A phenylalanine on a helix, flanked by isoleucine and serine, marked the binding site on the target, an HPr domain-containing protein from Eubacteriales. The binder was an antibody Fv. All structures and binding outcomes here were computed, not measured.

Target sequence: MQSFKFIVKDPVGFHARPVSKLVQEALAFQSNITLKFFDTSVNLKSIFSVLALAVPTNSQIEIIVDGIDEASAIDHLKKILESL

Starting binder: VH: QVQLVESGGGLVQPGGSLRLSCAASGFTVSSSVVSWVRQAPGKGLEWVSAILPYDDDTYYADSVKGRFTISRDNSKNTLYLQMNSLRAEDTAVYYCARLSISRRTNEREVVWGQGTLVTVSS VL: QSALTQPASVSGSPGQSITISCTGTSSDILRLDDVSWYQQHPGKAPKLMIYGVSNRQSGVSNRFSGSKSGNTASLTISGLQAGDEADYYCSSEDVGLHQMVFGTGTKVEIK

A model of the two together, with the target as the first chain:
């Protein structure tokens, strides 16, 4: 199990366009991938659940990855989030 | 109090068109995941369409793609379903629904309207 | 074109337990461990009972429990009561298509 924290910088927040790309990239991995915001956790592979969370701009999230490809997934997702 | 009220159902001939409305109160449609779900008489639930917050990204069931369009009017806080090229199998009660996650309780919440009946018949 | 298959009906006596199964036709439909269960009484809109496989909505009796194993989710109702007589639907997201899918529905009868 590995994790990293990230601050959402997009002025609109964690909205459908960047989330859709992130979800699509996450689907390529076998690991369980969790997005955590405060005390709430959702599956990062579910676009409907991530958007229902409604993460605003300037919010800290945590991405938690657990599985056989967790190291590759962490590296890739970190790069995707930083490019958004 | 979160509430959804559907309207615009009725009798229409095959090949016809109808627009359903879903008036929302207690939340903002533009910042929520909102969807249409239908239920044919005596049958199960079928997800029809959803519109996502802010970007107006839309998703459809295969059975309605190209014929139905989901949209919203932010000034009226109202969700719409434009139904074109209607068929007998589109006969159903149409519900609108809101999916959210409460930050207060961390619970998934789904609020449904009471439904509006669409009948497609000669 | 993912599907969630449920038995058409399940019956039990007052005070007994029953289990409703929900089986996916592909690996994409139940992949996320994110299964919801809805209760629907005649003429009413559905009500969310269980989400995330096993989490009960506030106000839902602990007689309702959810589980998942492999490609099958289950709803168990213990201590059956007359008010439990309704239709029950599972639901999950098909992640490949970004579509929500409902199960075929199960009528619960108290006998």
């Amino acid at each position: 199990m590995q994790s990293f924290k990230f601050i959402v910088k997009d002025p609109v927040g964690f909205h459908a366009r960047p989330v859709s790309k992130l979800v699509q990239e996450a689907l390529a991995f076998q690991s369980n991938i969790t997005l955590k915001f405060f005390d709430t956790s959702v599956n990062l592979k579910s676009i409907f659940s991530v958007l229902a969370l409604a993460v605003p701009t300037n919010s800290q999230i945590e991405i938690i990855v657990d599985g056989i490809d967790e190291a590759s997934a962490i590296d890739h997702l970190k790069k995707i989030l930083e490019s958004l | 109090q979160v509430q959804l009220v559907e309207s615009g159902g009725g009798l229409v001939q095959p090949g016809g068109s109808l627009r359903l409305s879903c008036a929302a109160s207690g939340f903002t449609v533009s910042s929520s995941v909102v969807s249409w779900v239908r239920q044919a008489p005596g049958k199960g639930l079928e997800w029809v369409s959803a519109i996502l917050p802010y970007d107006d990204d839309t998703y459809y069931a295969d059975s309605v793609k190209g014929r139905f369009t989901i949209s919203r009017d932010n000034s009226k806080n109202t969700l719409y379903l434009q139904m074109n090229s209607l068929r007998a199998e589109d006969t159903a009660v149409y519900y609108c629904a809101r999916l959210s996650i409460s930050r207060r309780t961390n619970e998934r919440e789904v609020v449904w309207g009471q439904g509006t009946l669409v009948t497609v018949s000669s | 074109q993912s599907a969630l298959t449920q038995p058409a009906s399940v019956s039990g006596s007052p005070g007994q337990s029953i289990t409703i199964s929900c089986t996916g036709t592909s690996s994409d439909i139940l992949r996320l461990d994110d299964v919801s269960w809805y209760q629907q009484h005649p003429g009413k809109a559905p009500k969310l009972m269980i989400y995330g496989v096993s989490n009960r909505q506030s106000g839902v009796s602990n007689r309702f429990s959810g589980s998942k194993s492999g490609n099958t989710a289950s709803l168990t109702i213990s201590g059956l009561q007359a008010g439990d007589e309704a239709d029950y639907y599972c639901s999950s997201e098909d992640v490949g298509l970004h579509q929500m899918v409902f199960g075929t529905g199960t009528k619960v009868e108290i006998k």

Numbering is sequential along each chain. Binder residues are labelled heavy or light, and unlabelled residues belong to the target. Each variant was compared with the baseline, the best design up to that point.

## Variant 1

Heavy I101Y with light E93W and V95A was predicted to be affinity-neutral. In CDR-H3, heavy Tyr101 kept Ala52 and Leu53 and also reached Thr40, Val42 and Ser49. In CDR-L3, light Trp93 gave up a hydrogen bond to Ser46, and light Ala95 only grazed Leu27. Gains and losses may have cancelled.

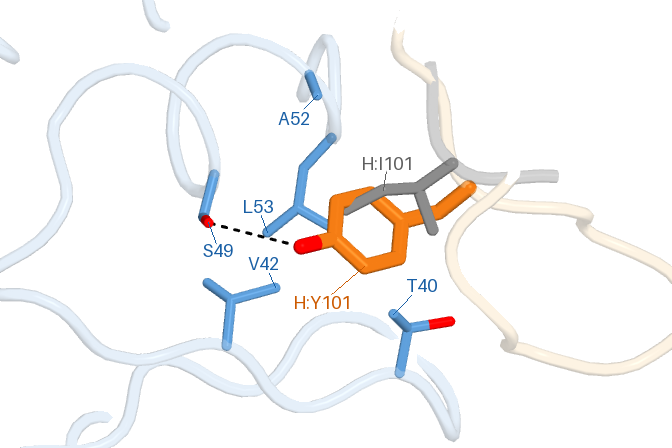
Heavy I101Y beside Thr40, Val42, Ser49, Ala52 and Leu53, with the old side chain gray, the new one orange and target residues blue. Here and below, any dashes link polar atoms that lie close in one sampled model; a bond that most other predictions lack is treated as absent in the text.

## Variant 2

Heavy N106Y with light R31W probably made no difference to modelled binding. Heavy Tyr106, in CDR-H3, traded a hydrogen bond to Thr40 for contact with Phe38. Light Trp31, in CDR-L1, removed a positive charge near Lys45 but found no lasting partner.

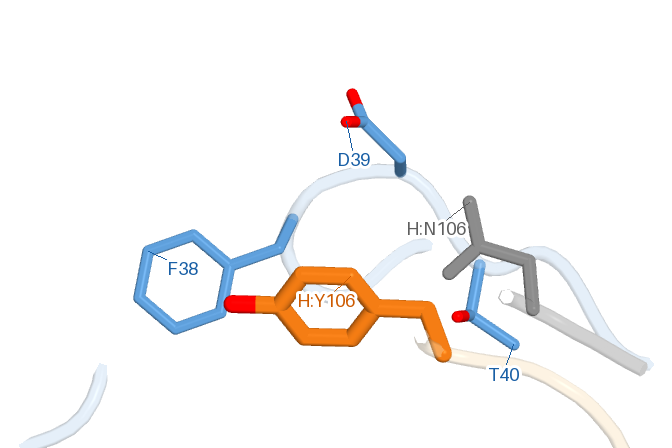
Heavy N106Y beside Phe38, Asp39 and Thr40.

## Variant 3

Following heavy V33I and N106Q and light V95E, the complex showed essentially unchanged predicted binding. Heavy Ile33, in CDR-H1, extended its contact from Leu51 to Phe48 and Ala52. Light Glu95 gained a hydrogen bond to Asn43, while heavy Gln106 lost the one to Thr40. The starting design remained the baseline.

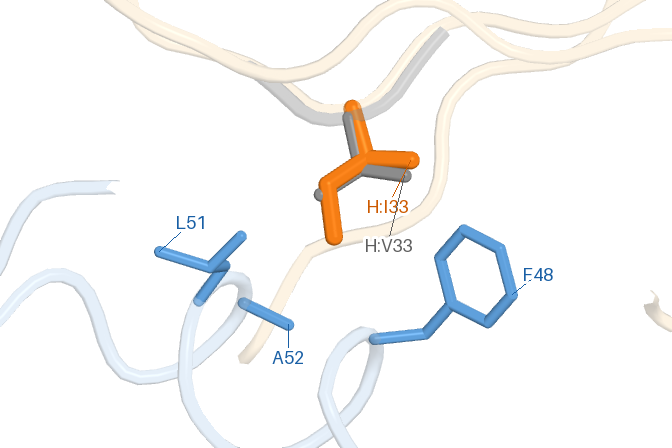
Heavy V33I beside Phe48, Leu51 and Ala52.

## Variant 4

For light L32Y, the computed call was improved binding. The CDR-L1 leucine had rested against Lys45 and Ser46. Tyrosine kept the Lys45 contact and added a hydrogen bond to it, suggesting that a ring with a polar tip suited this polar loop. Heavy Asp57 also gained a hydrogen bond to Ser20. The mutation was carried forward.

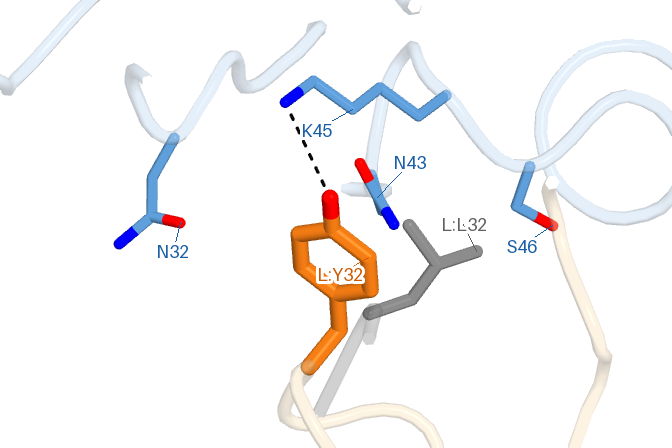
Light L32Y beside Asn32, Asn43, Lys45 and Ser46.

## Variant 5

Against the baseline, heavy V33L with D57N was predicted to give a poorer binder. Heavy Leu33 touched Phe48 instead of Leu51, and heavy Leu99 lost Phe48. Heavy Asn57, in CDR-H2, still bonded to Ser20 but left Ala16. Since isoleucine had been tolerated, heavy position 33 may prefer β-branching, although neither mutation was isolated.

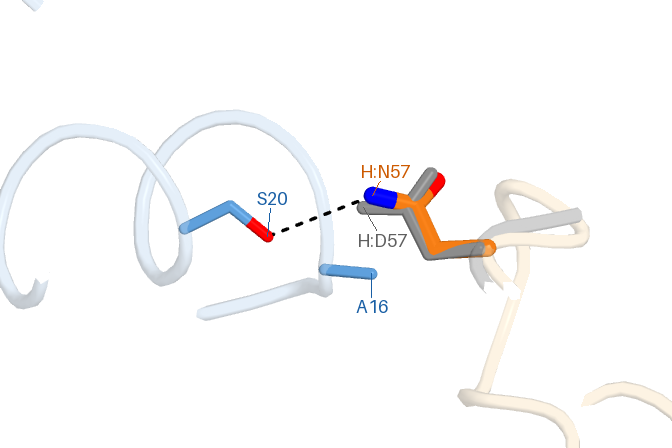
Heavy D57N beside Ala16 and Ser20.

## Variant 6

The heavy S30R, Y54F and N106S variant was predicted to be affinity-enhancing. Heavy position 30 made no stable contact before or after. Heavy Phe54, in CDR-H2, lay against Val12 and His15 as the tyrosine had, and heavy Ser106 preserved the Thr40 hydrogen bond. Heavy Pro53 gained a backbone hydrogen bond with Ala16. These small differences did not single out a cause, and all three mutations entered the baseline.

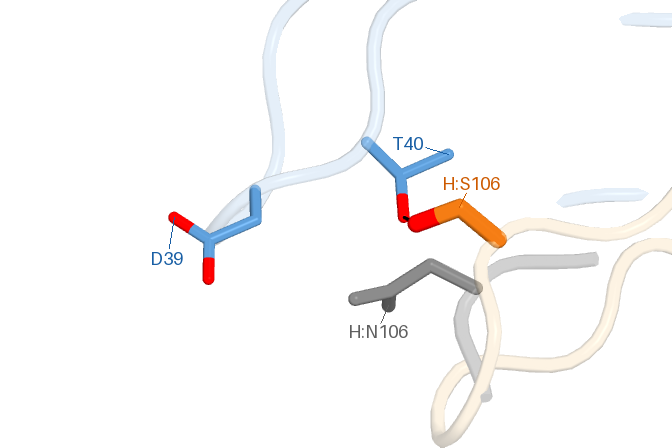
Heavy N106S beside Asp39 and Thr40.

## Variant 7

Heavy D55Y with light E93W and M100V probably impaired modelled binding. Heavy Asp55, in CDR-H2, had formed a salt bridge with Arg17 and hydrogen bonds to His15 and the Ala16–Arg17 backbone. The tyrosine met Pro11 and Val12 instead, and the pose shifted. Light Trp93 lost bonds to Ser46 and the Ile47 backbone, while light Val100 still touched Phe48. Removing both carboxylates plausibly cost polar anchoring.

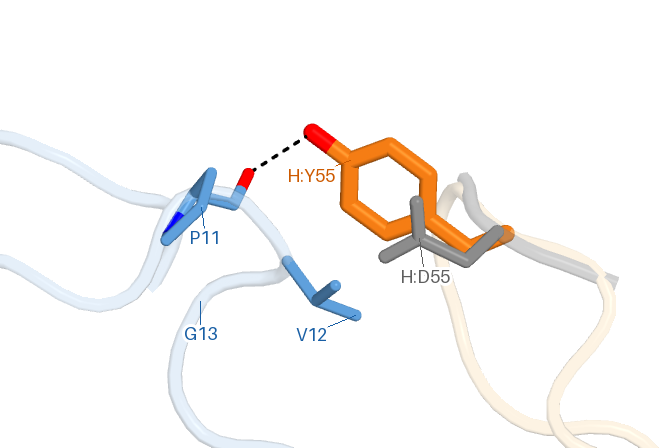
Heavy D55Y beside Pro11, Val12 and Gly13, with the old binder laid onto the new pose.

## Variant 8

Following heavy L52M, L99V and S106A, the complex showed greatly impaired predicted binding. Heavy Met52 kept Ala16, Phe48 and Leu51 but lost Ile47, and heavy Ala106 lost the Thr40 hydrogen bond. In CDR-H3, heavy Leu99 had covered Phe48 and Ala52, whereas valine only brushed Ala52, perhaps being too short to fill this hydrophobic space.

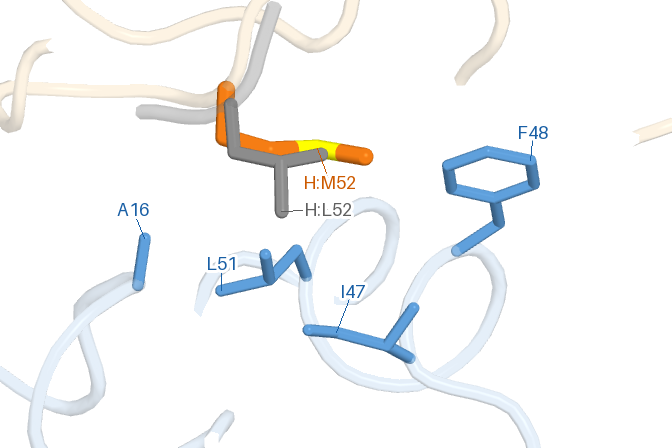
Heavy L52M beside Ala16, Ile47, Phe48 and Leu51.

## Variant 9

For heavy F54L with L99T, the computed call was much weaker binding. Heavy Leu54 retained Val12 and His15, but heavy Thr99, like valine, lost Phe48 and hardly reached Ala52. The repeated pattern suggested a need for leucine's reach, though the lost ring may also have contributed.

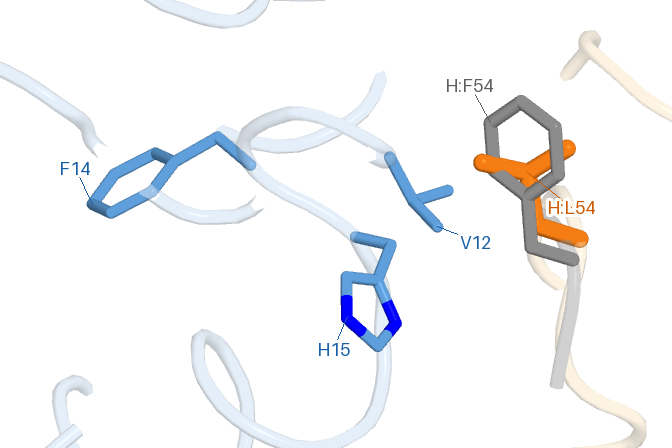
Heavy F54L beside Val12, Phe14 and His15.

## Variant 10

Against the baseline, heavy S31N with light H98E was predicted to give a better binder. Heavy Asn31, in CDR-H1, made slight contact with Ala54, where serine had made none that lasted. Light Glu98, in CDR-L3, replaced histidine's contact with Ile47 by a hydrogen bond to Ser20, and heavy Phe54 gained Gly13. The new bond may have helped, but its effect was not isolated. Both mutations were carried forward.

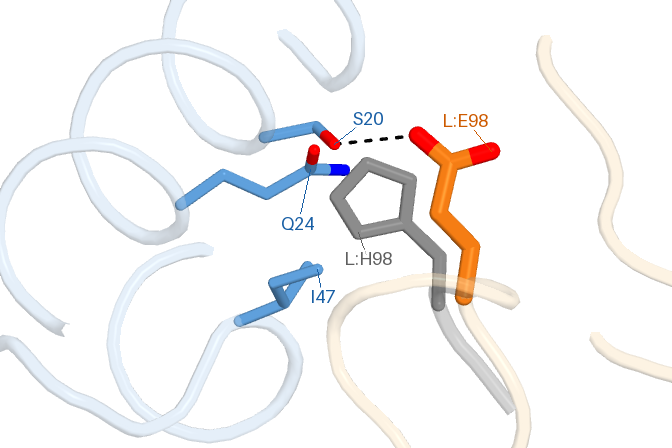
Light H98E beside Ser20, Gln24 and Ile47, with the old binder laid onto the new pose.

## Variant 11

Heavy F54L with light V95L was predicted to be affinity-reducing. In this baseline, heavy Phe54 lay against Gly13, Phe14, His15, Ala54 and Val55, and leucine lost Val55. Light Val95 had fitted against Val23, Gln24, Leu27 and Ile47, with its backbone bonded to Gln24. Light Leu95 merely skimmed Gln24, suggesting a poorer fit to that surface.

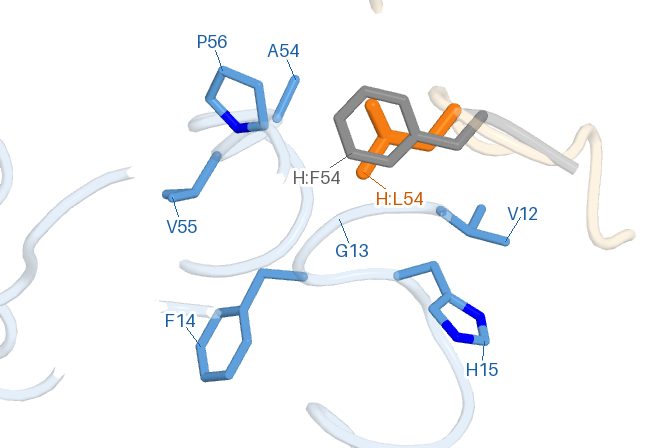
Heavy F54L beside Val12, Gly13, Phe14, His15, Ala54, Val55 and Pro56.

## Variant 12

Heavy N31I probably made no difference to modelled binding. Isoleucine, like asparagine, had only marginal contact with Ala54, consistent with a peripheral position where polarity mattered little. The baseline kept asparagine.

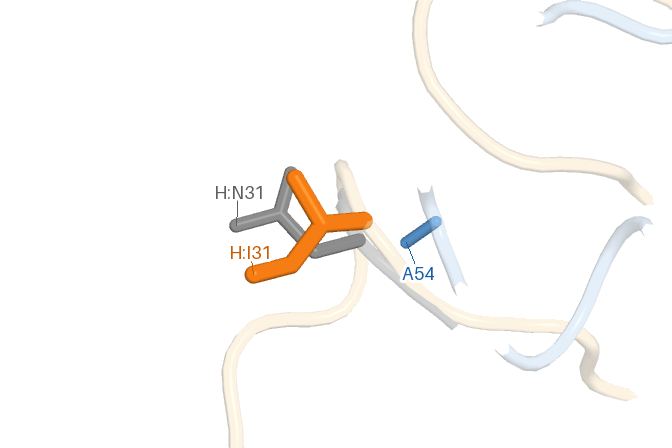
Heavy N31I beside Ala54.

## Variant 13

Following heavy F54L and light V95T, the complex showed impaired predicted binding. Light Thr95 preserved the backbone bond to Gln24 and contact with Leu27 and Ile47, and added a bond to the Lys45 backbone, though it lost Val23. Heavy Leu54 again lost Val55. With light position 95 largely intact, the missing ring was the likelier cause.

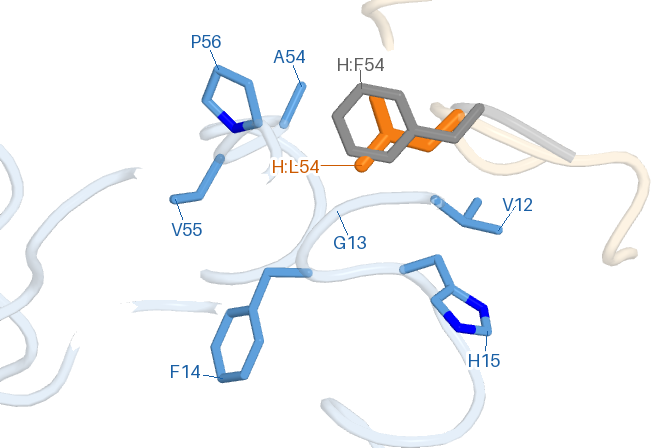
Heavy F54L beside Val12, Gly13, Phe14, His15, Ala54, Val55 and Pro56.

## Variant 14

For heavy F54V, S102I and S106E, the computed call was much weaker binding. Heavy Val54 abandoned the ring's contacts and scarcely reached Val12, probably leaving that patch uncovered. Heavy position 102 stayed marginal at Thr40, and heavy Glu106 lost serine's hydrogen bond to the Ser41 backbone. A new salt bridge from heavy Arg104 to Asp39 did not compensate.

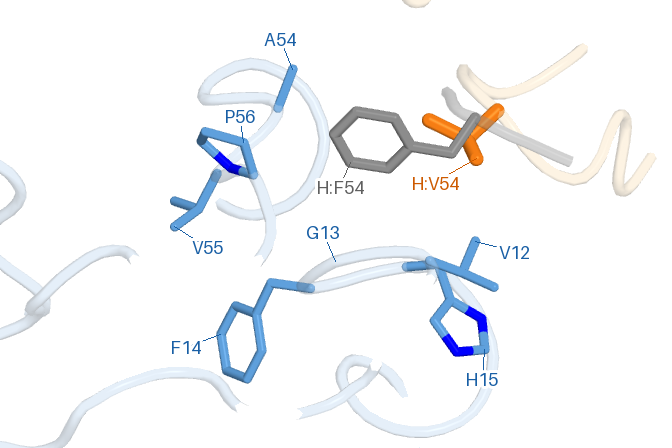
Heavy F54V beside Val12, Gly13, Phe14, His15, Ala54, Val55 and Pro56.

## Variant 15

Against the baseline, light E93L with V95S was predicted to give a far poorer binder. Light Glu93 had hydrogen-bonded to Ser46 and the backbone of Ile47 and Phe48, whereas leucine offered only nonpolar contact with the latter two. Light Ser95 had no stable contact. Both positions had been replaced without net loss in the starting design, so they may have mattered more as their contacts grew.

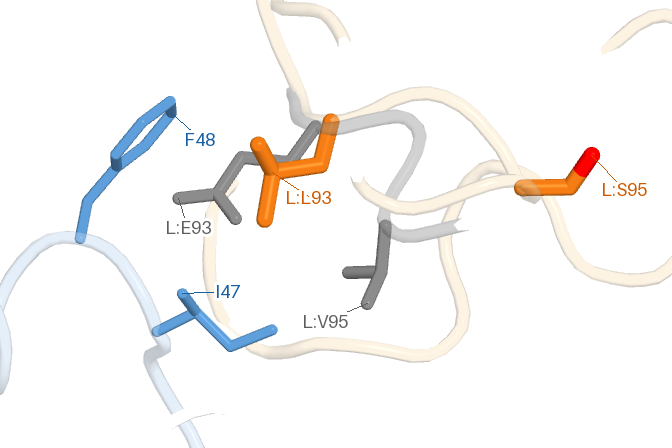
Light E93L and V95S beside Ile47 and Phe48, with the old binder laid onto the new pose.

## Final design and site preferences

Variant 10 was the best design, carrying heavy S30R, S31N, Y54F and N106S and light L32Y and H98E. It was predicted to bind far better than the start, with a confidently modelled interface.

Final sequence: VH: QVQLVESGGGLVQPGGSLRLSCAASGFTVRNSVVSWVRQAPGKGLEWVSAILPFDDDTYYADSVKGRFTISRDNSKNTLYLQMNSLRAEDTAVYYCARLSISRRTSEREVVWGQGTLVTVSS VL: QSALTQPASVSGSPGQSITISCTGTSSDILRYDDVSWYQQHPGKAPKLMIYGVSNRQSGVSNRFSGSKSGNTASLTISGLQAGDEADYYCSSEDVGLEQMVFGTGTKVEIK

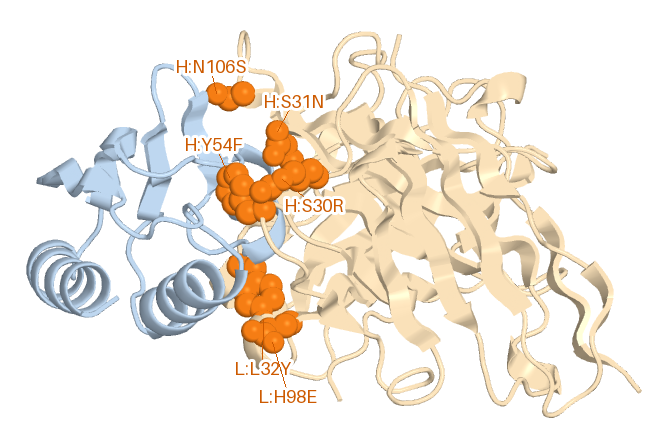
The final complex, with the target pale blue, the binder pale orange and side chains that differ from the start as orange spheres.

The predictions favored hydrophobic cover over Phe48, Leu51 and Ala52, supplied chiefly by leucine at heavy 99 and a β-branched residue at heavy 33, with heavy Leu52, Tyr59 and Ile101 and light Met100 around them. They also favored phenylalanine at heavy 54, against Gly13–His15 and Val55, and valine at light 95, against Val23, Gln24, Leu27 and Ile47.

Around this core, the favored designs placed carboxylates at heavy 55 for His15, light 93 for Ser46 and the adjoining backbone, and light 98 for Ser20, plus serine at heavy 106 near Thr40 and Ser41. Tyrosine at light 32 gave the only predicted gain isolated to one mutation, although it finally lay against Leu27 rather than Lys45.

With the caveat that most mutations were tested in groups, the predictions argued against shortening heavy Leu99, replacing the heavy Phe54 ring with an aliphatic side chain, changing light Val95 once it was seated, or exchanging the carboxylates at heavy 55 and light 93 for hydrophobic bulk.